# Side-chain replacements in a minibinder against a Chloroflexota protein

The starting design is a 69-residue minibinder that lays its first strand alongside a strand of the target, a gamma-butyrobetaine hydroxylase-like N-terminal domain-containing protein from Chloroflexota. All structures here are predicted, and every effect on binding is computed from them rather than measured.

Target sequence: MKGLPLSSLQNEPKPVDISANREQARMRIQWNNGMVSEFPFDLLRNSCPCAVCRGGHQNMKSEPDDSMFIIPLMDAKTTQLRGINQVGGYAISLEWGDGHSHGIYTWDYLYALHLRAEEKNKTE

Starting design: QRMADLQKPPDNFRLRFEGDVLRFEGTAKGRTYRFIFDANAPEPRGDYETDEDRDLMRRMFAAWKREVQ

Backbone hydrogen bonds pair binder Phe13, Leu15 and Phe17 with target Ala20, Ile18 and Val16, respectively. Their side chains rest on a surface that includes target Pro15, Ile18, Ile84 and Trp107. Salt bridges join binder Asp11 to target Arg22, and binder Arg14 and Arg16 to target Asp17. This design is the current lead until another improves on it.

## Design 1: F17R

With F17R, the design is predicted to bind more weakly than the current lead. Phe17, on the binder's first strand, lies against target Pro15, Val16, Ile18 and Trp107, whereas the arginine variant cannot be placed reliably on the target. A charged group probably fits poorly among these nonpolar side chains. Phe17 stays.

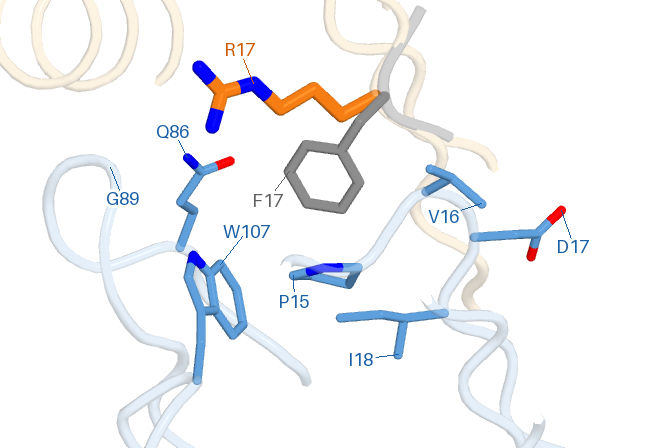
F17R laid onto the earlier design's pose, with the old side chain gray, the new one orange and target residues blue, including Pro15, Val16, Ile18 and Trp107. Dashes in these pictures mark polar contacts in a single prediction; the description keeps to bonds found in a majority of the models.

## Design 2: K8A and W64F

The paired replacements K8A and W64F leave predicted binding about the same, and neither is kept. Lys8, in the binder's first helix, only grazes target Arg22, and alanine makes no lasting contact. In the second helix, Trp64 and its phenylalanine replacement both brush target Gln86. Binder Phe13 loses its packing against target Gly83, but the replaced side chains seem to contribute little in this pose.

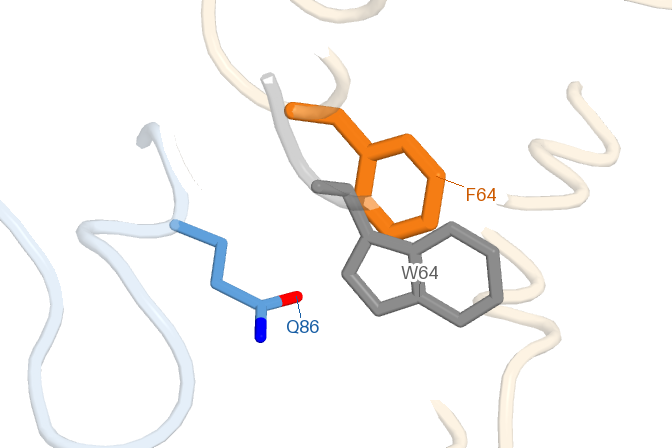
W64F beside target Gln86.

## Design 3: F13R and R14E

Together, F13R and R14E give a design predicted to bind more weakly, so the current lead stands. Binder Phe13 normally covers target Arg82, Gly83 and Ile84, while binder Arg14 touches target Ser19 and forms a salt bridge with Asp17. The variant has no dependable placement. Losing aromatic packing and bringing an acid toward target Asp17 could each hurt, and their effects cannot be separated.

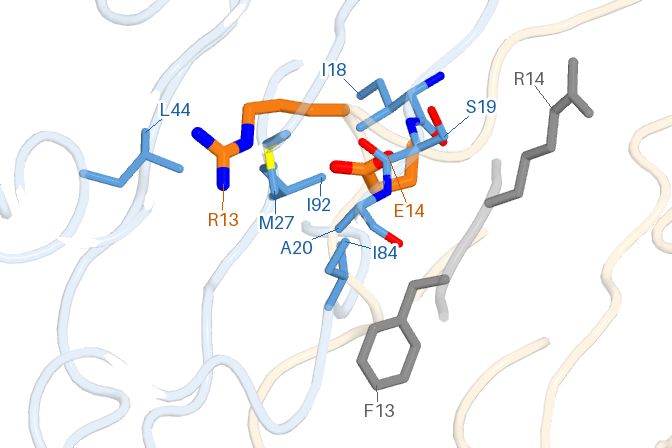
F13R and R14E laid onto the earlier design's pose, with target residues including Ile18, Ser19, Ala20 and Ile84.

## Design 4: D11Q and F13K

The design carrying D11Q and F13K is predicted to bind more weakly and is set aside. Glutamine lacks the charge that pairs binder Asp11 with target Arg22, and lysine substitutes a flexible, charged chain for the ring against target Ile84. Either change might explain why the modelled complex becomes uncertain.

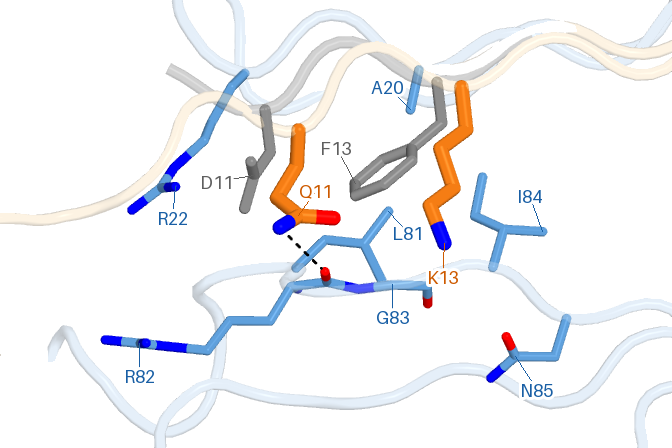
F13K and D11Q with target residues including Ala20, Arg22, Arg82 and Ile84.

## Design 5: L15R

Weaker binding is predicted for L15R. Leu15 sits midway along the binder's pairing strand, touching target Ile18 and Ile84. No trustworthy arrangement emerges with arginine, plausibly because the isoleucines offer nothing to compensate for burying a charge. The current lead is unchanged.

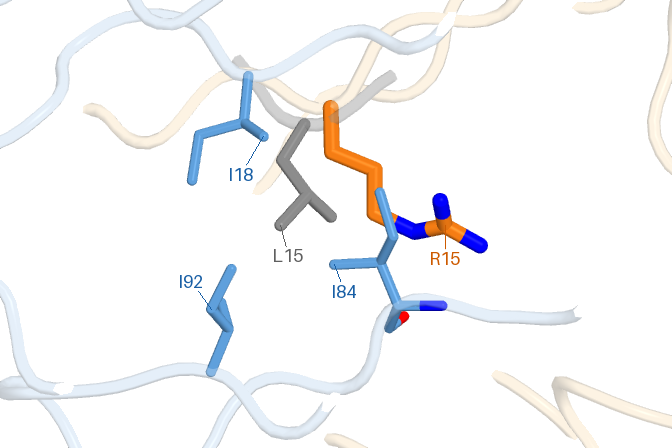
L15R with target Ile18, Ile84 and Ile92.

## Design 6: L15F

The L15F variant is also predicted to bind more weakly than the current lead. Phenylalanine keeps the position nonpolar, yet leucine's fit against target Ile18 and Ile84 gives way to an unresolved pose. Taken with the arginine result, this suggests that size and shape matter here as well as hydrophobicity. Binder Leu15 is retained.

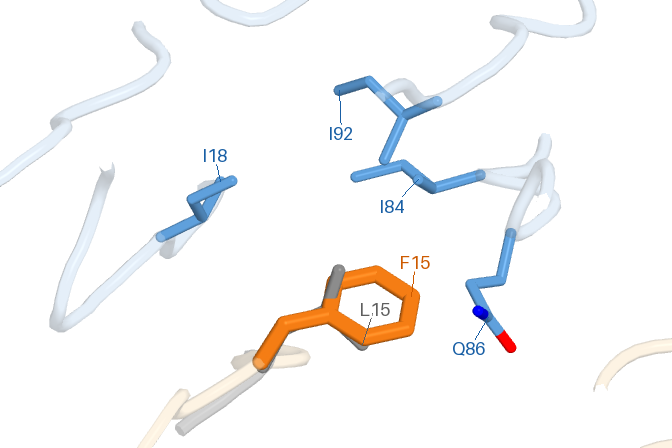
L15F with target Ile18, Ile84, Gln86 and Ile92.

## Design 7: D11E

With D11E, the design is predicted to bind more tightly and becomes the current lead. Asp11, on the binder's first strand, lies against target Arg22 and forms a salt bridge with it. Glu11 instead makes a backbone-to-backbone hydrogen bond with that residue, while its side chain approaches the like-charged target Glu23. The new bond may extend the strand pairing enough to outweigh both the lost salt bridge and the repulsion.

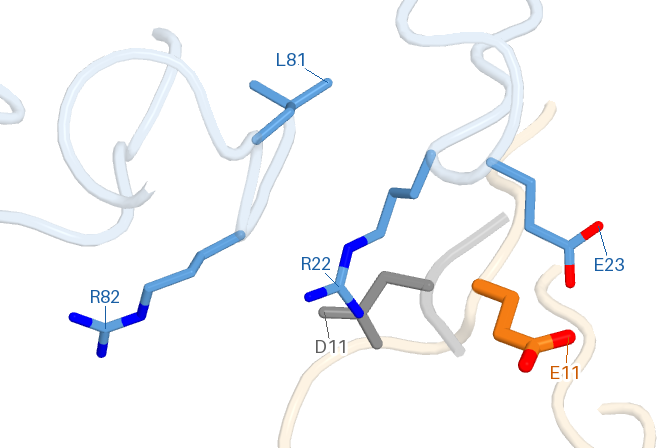
D11E with target Arg22, Glu23, Leu81 and Arg82.

## Design 8: K8R

Adding K8R gives tighter predicted binding, and the current lead now carries D11E and K8R. Neither lysine nor arginine at this first-helix position holds a consistent contact with the target. Elsewhere, binder Met3 gains a backbone hydrogen bond to target Asn85, and binder Glu11 settles against target Arg22 and is no longer close to target Glu23. The benefit appears indirect, and the contacts do not show how arginine brings it about.

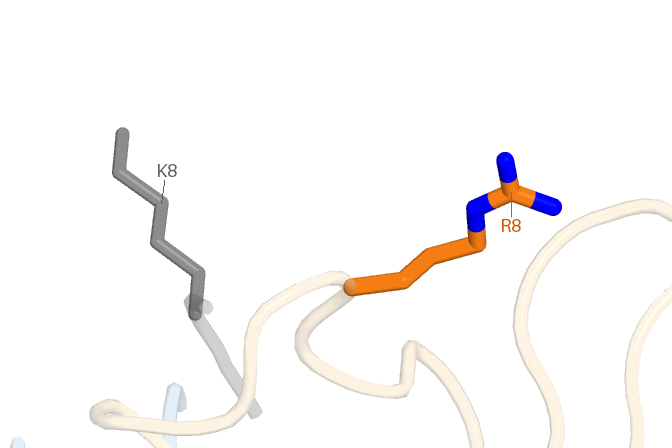
K8R with the old binder laid onto the new pose and no target residue near enough to draw.

## Design 9: F13M and F17N

Combining F13M and F17N yields a design predicted to bind far more weakly. In the current lead, binder Phe13 contacts target Ala20 and the stretch from Leu81 to Ile84, while binder Phe17 contacts target Pro15, Val16, Ile18, Gln86 and Trp107. Without these rings, no convincing complex is found. Methionine lacks a flat aromatic face and asparagine is small and polar, so both may weaken packing, in unknown proportions. Neither is kept.

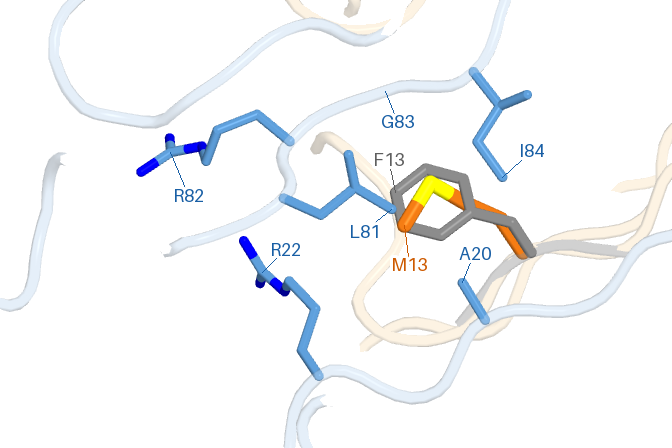
F13M with target residues including Ala20, Leu81, Arg82 and Ile84.

## Design 10: F13V and L22Q

Predicted binding is far weaker with F13V and L22Q, and both are dropped. Valine is nonpolar but probably too short to cover the surface that binder Phe13 spans between target Ala20 and Ile84. Leu22, on the binder's second strand, rests against target Gln86, and its replacement makes that spot more polar. The variant's placement is uncertain, and the loss cannot be assigned to one replacement.

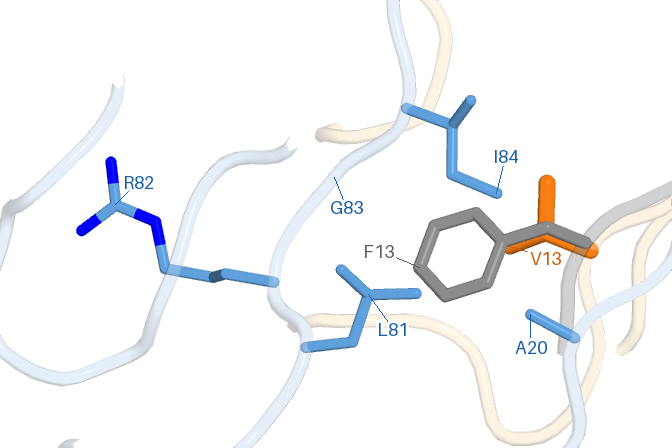
F13V with target Ala20, Leu81, Arg82, Gly83 and Ile84.

## Design 11: F17V

With F17V alone, the design is predicted to bind far more weakly. The binder's broad ring contact with target Pro15, Ile18, Trp107 and their neighbours gives way to an unreliable pose. Since both charged arginine and small, nonpolar valine fare worse than phenylalanine, this site likely needs a large hydrophobic surface. Binder Phe17 remains.

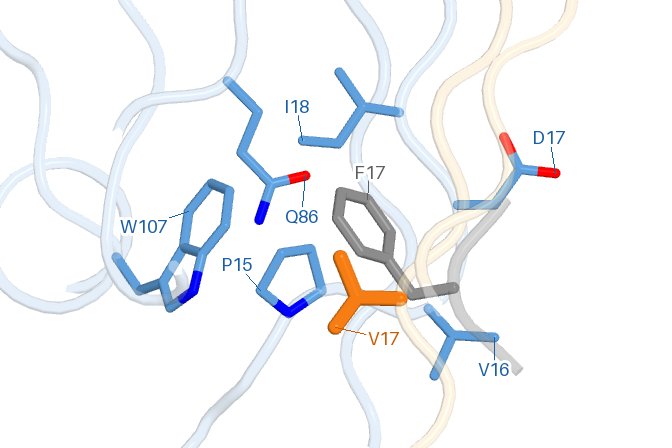
F17V with target residues including Pro15, Ile18, Gln86 and Trp107.

## Design 12: L22K

The L22K design is predicted to bind far more weakly than the current lead and is discarded. Binder Leu22 contacts only target Gln86, yet with lysine the binder has no well-defined position on the target. That contact alone hardly explains so large a loss. Leucine may also support the binder's own fold or shelter the neighbouring nonpolar interface, roles that a charged side chain would fill poorly.

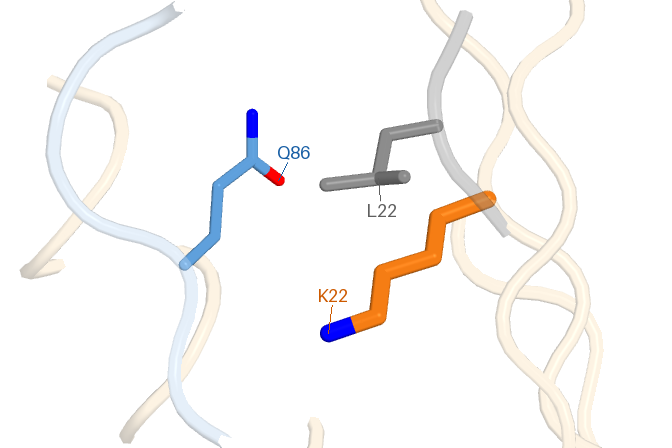
L22K beside target Gln86.

## Design 13: D5E and P10F

With D5E and P10F, the design is predicted to bind far more tightly, and both join D11E and K8R in the current lead. In the binder's first helix, Asp5 has no persistent target contact, while Glu5 just reaches target Glu95. In the following loop, Pro10 only skims target Arg22, whereas Phe10 makes a backbone hydrogen bond to it.

Binder Ala4 now nestles against target Gly83 and Ile84 and forms a backbone hydrogen bond to target Asn85. In exchange, binder Glu11 loses packing against target Arg22, and binder Phe13 against target Leu81 and Arg82. Removing proline's constraint may let the first helix seat more closely, but neither replacement is tested alone, so the gain belongs to the pair.

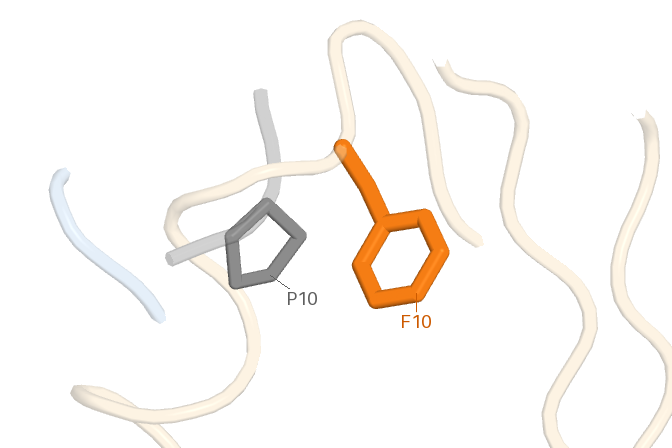
P10F, with no target residue near enough to draw.

## Design 14: Q7M

The Q7M design is predicted to bind about as tightly as the current lead, which stays in place. Gln7, in the binder's first helix, has a backbone hydrogen bond to target Arg22 and both touches target Ile84 and hydrogen-bonds to its backbone. Methionine trades those bonds for packing against target Gly83 and Ile84, while binder Glu67 loses contacts with target Asn85 and Gln86. Nonpolar contact may roughly offset the lost polar interactions.

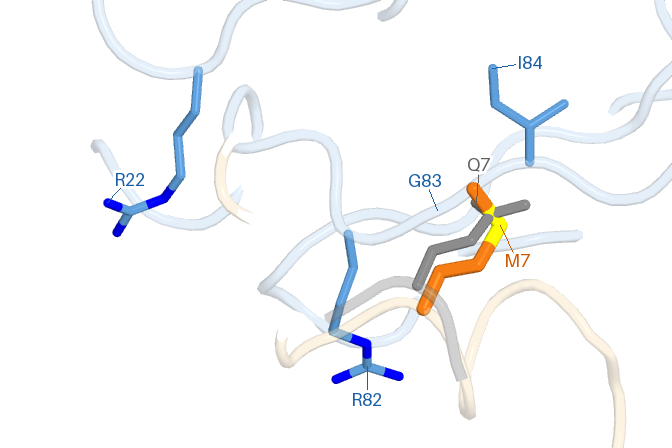
Q7M with target Arg22, Arg82, Gly83 and Ile84.

## Design 15: F10L

After F10L, the design is predicted to bind far more weakly. The binder loop loses its backbone hydrogen bond from this position to target Arg22, and leucine makes only glancing contact with target Arg22, Leu81, Arg82 and Gly83. The pose shifts: binder Arg2 loses its salt bridge with target Glu95, and binder Ala4 leaves target Gly83 and Ile84.

New packing of binder Phe13 against target Met27 and Leu81, and of binder Leu15 against target Ile18, does not compensate. Simply removing proline therefore seems insufficient, and the aromatic ring may help position the first helix. Binder Phe10 is kept.

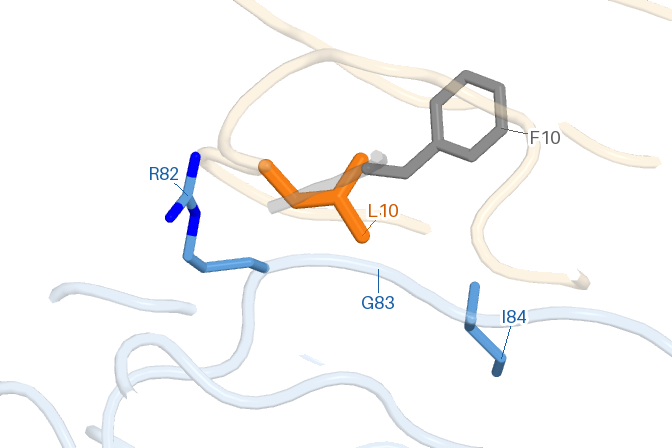
F10L with the old binder laid onto the new pose, beside target Arg82, Gly83 and Ile84.

## Design 16: N12S

Predicted binding is essentially unchanged by N12S, which is not carried forward. Asparagine and serine both lie against target Asn21 from the binder's first strand, suggesting that either small polar side chain serves. Binder Leu15 loses its contact with target Ile84 without an evident penalty.

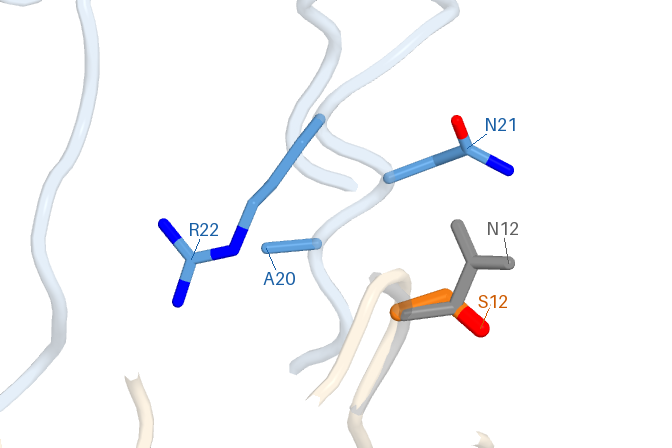
N12S with target Ala20, Asn21 and Arg22.

## The final design: D5E, K8R, P10F and D11E

Design 13 is the best overall. It is predicted to bind far more tightly than the starting design, with a confidently modelled interface.

Final design: QRMAELQRPFENFRLRFEGDVLRFEGTAKGRTYRFIFDANAPEPRGDYETDEDRDLMRRMFAAWKREVQ

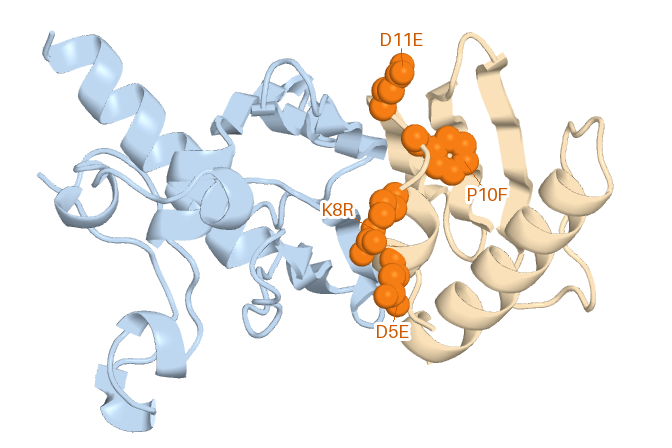
The whole final complex, with the target pale blue, the binder pale orange and the side chains that differ from the start as orange spheres.

## What this target wants from a binder

The predictions favor a binder strand paired with the backbone of target Val16, Ile18, Ala20 and Arg22, with glutamate preferred to aspartate at binder position 11. Along that strand, they favor a large hydrophobic ring at 17, facing target Pro15 and Ile18, and leucine at 15, near target Ile84. Phenylalanine at binder position 13 also appears preferred, although it is only ever replaced alongside another residue. On the binder's second strand, leucine at 22 is favored over lysine.

The best modelled complex also engages both binder helices. Near the binder's N terminus, Arg2 pairs with target Glu95 and the small Ala4 fits against target Gly83 and Ile84, while binder Trp64, Glu67 and Val68 gather around target Gln86. Binder Arg8 and Phe10 are favored, probably for their influence on the pose, and the separate value of Glu5 is unknown. Methionine at binder position 7 and serine at 12 are tolerated.

The predictions argue against positive charge at binder positions 15, 17 and 22, against shrinking the rings at 10 and 17 to aliphatic side chains, and against enlarging Leu15 to phenylalanine. At the nonpolar sites, they favor a side chain matched in shape as well as in chemistry.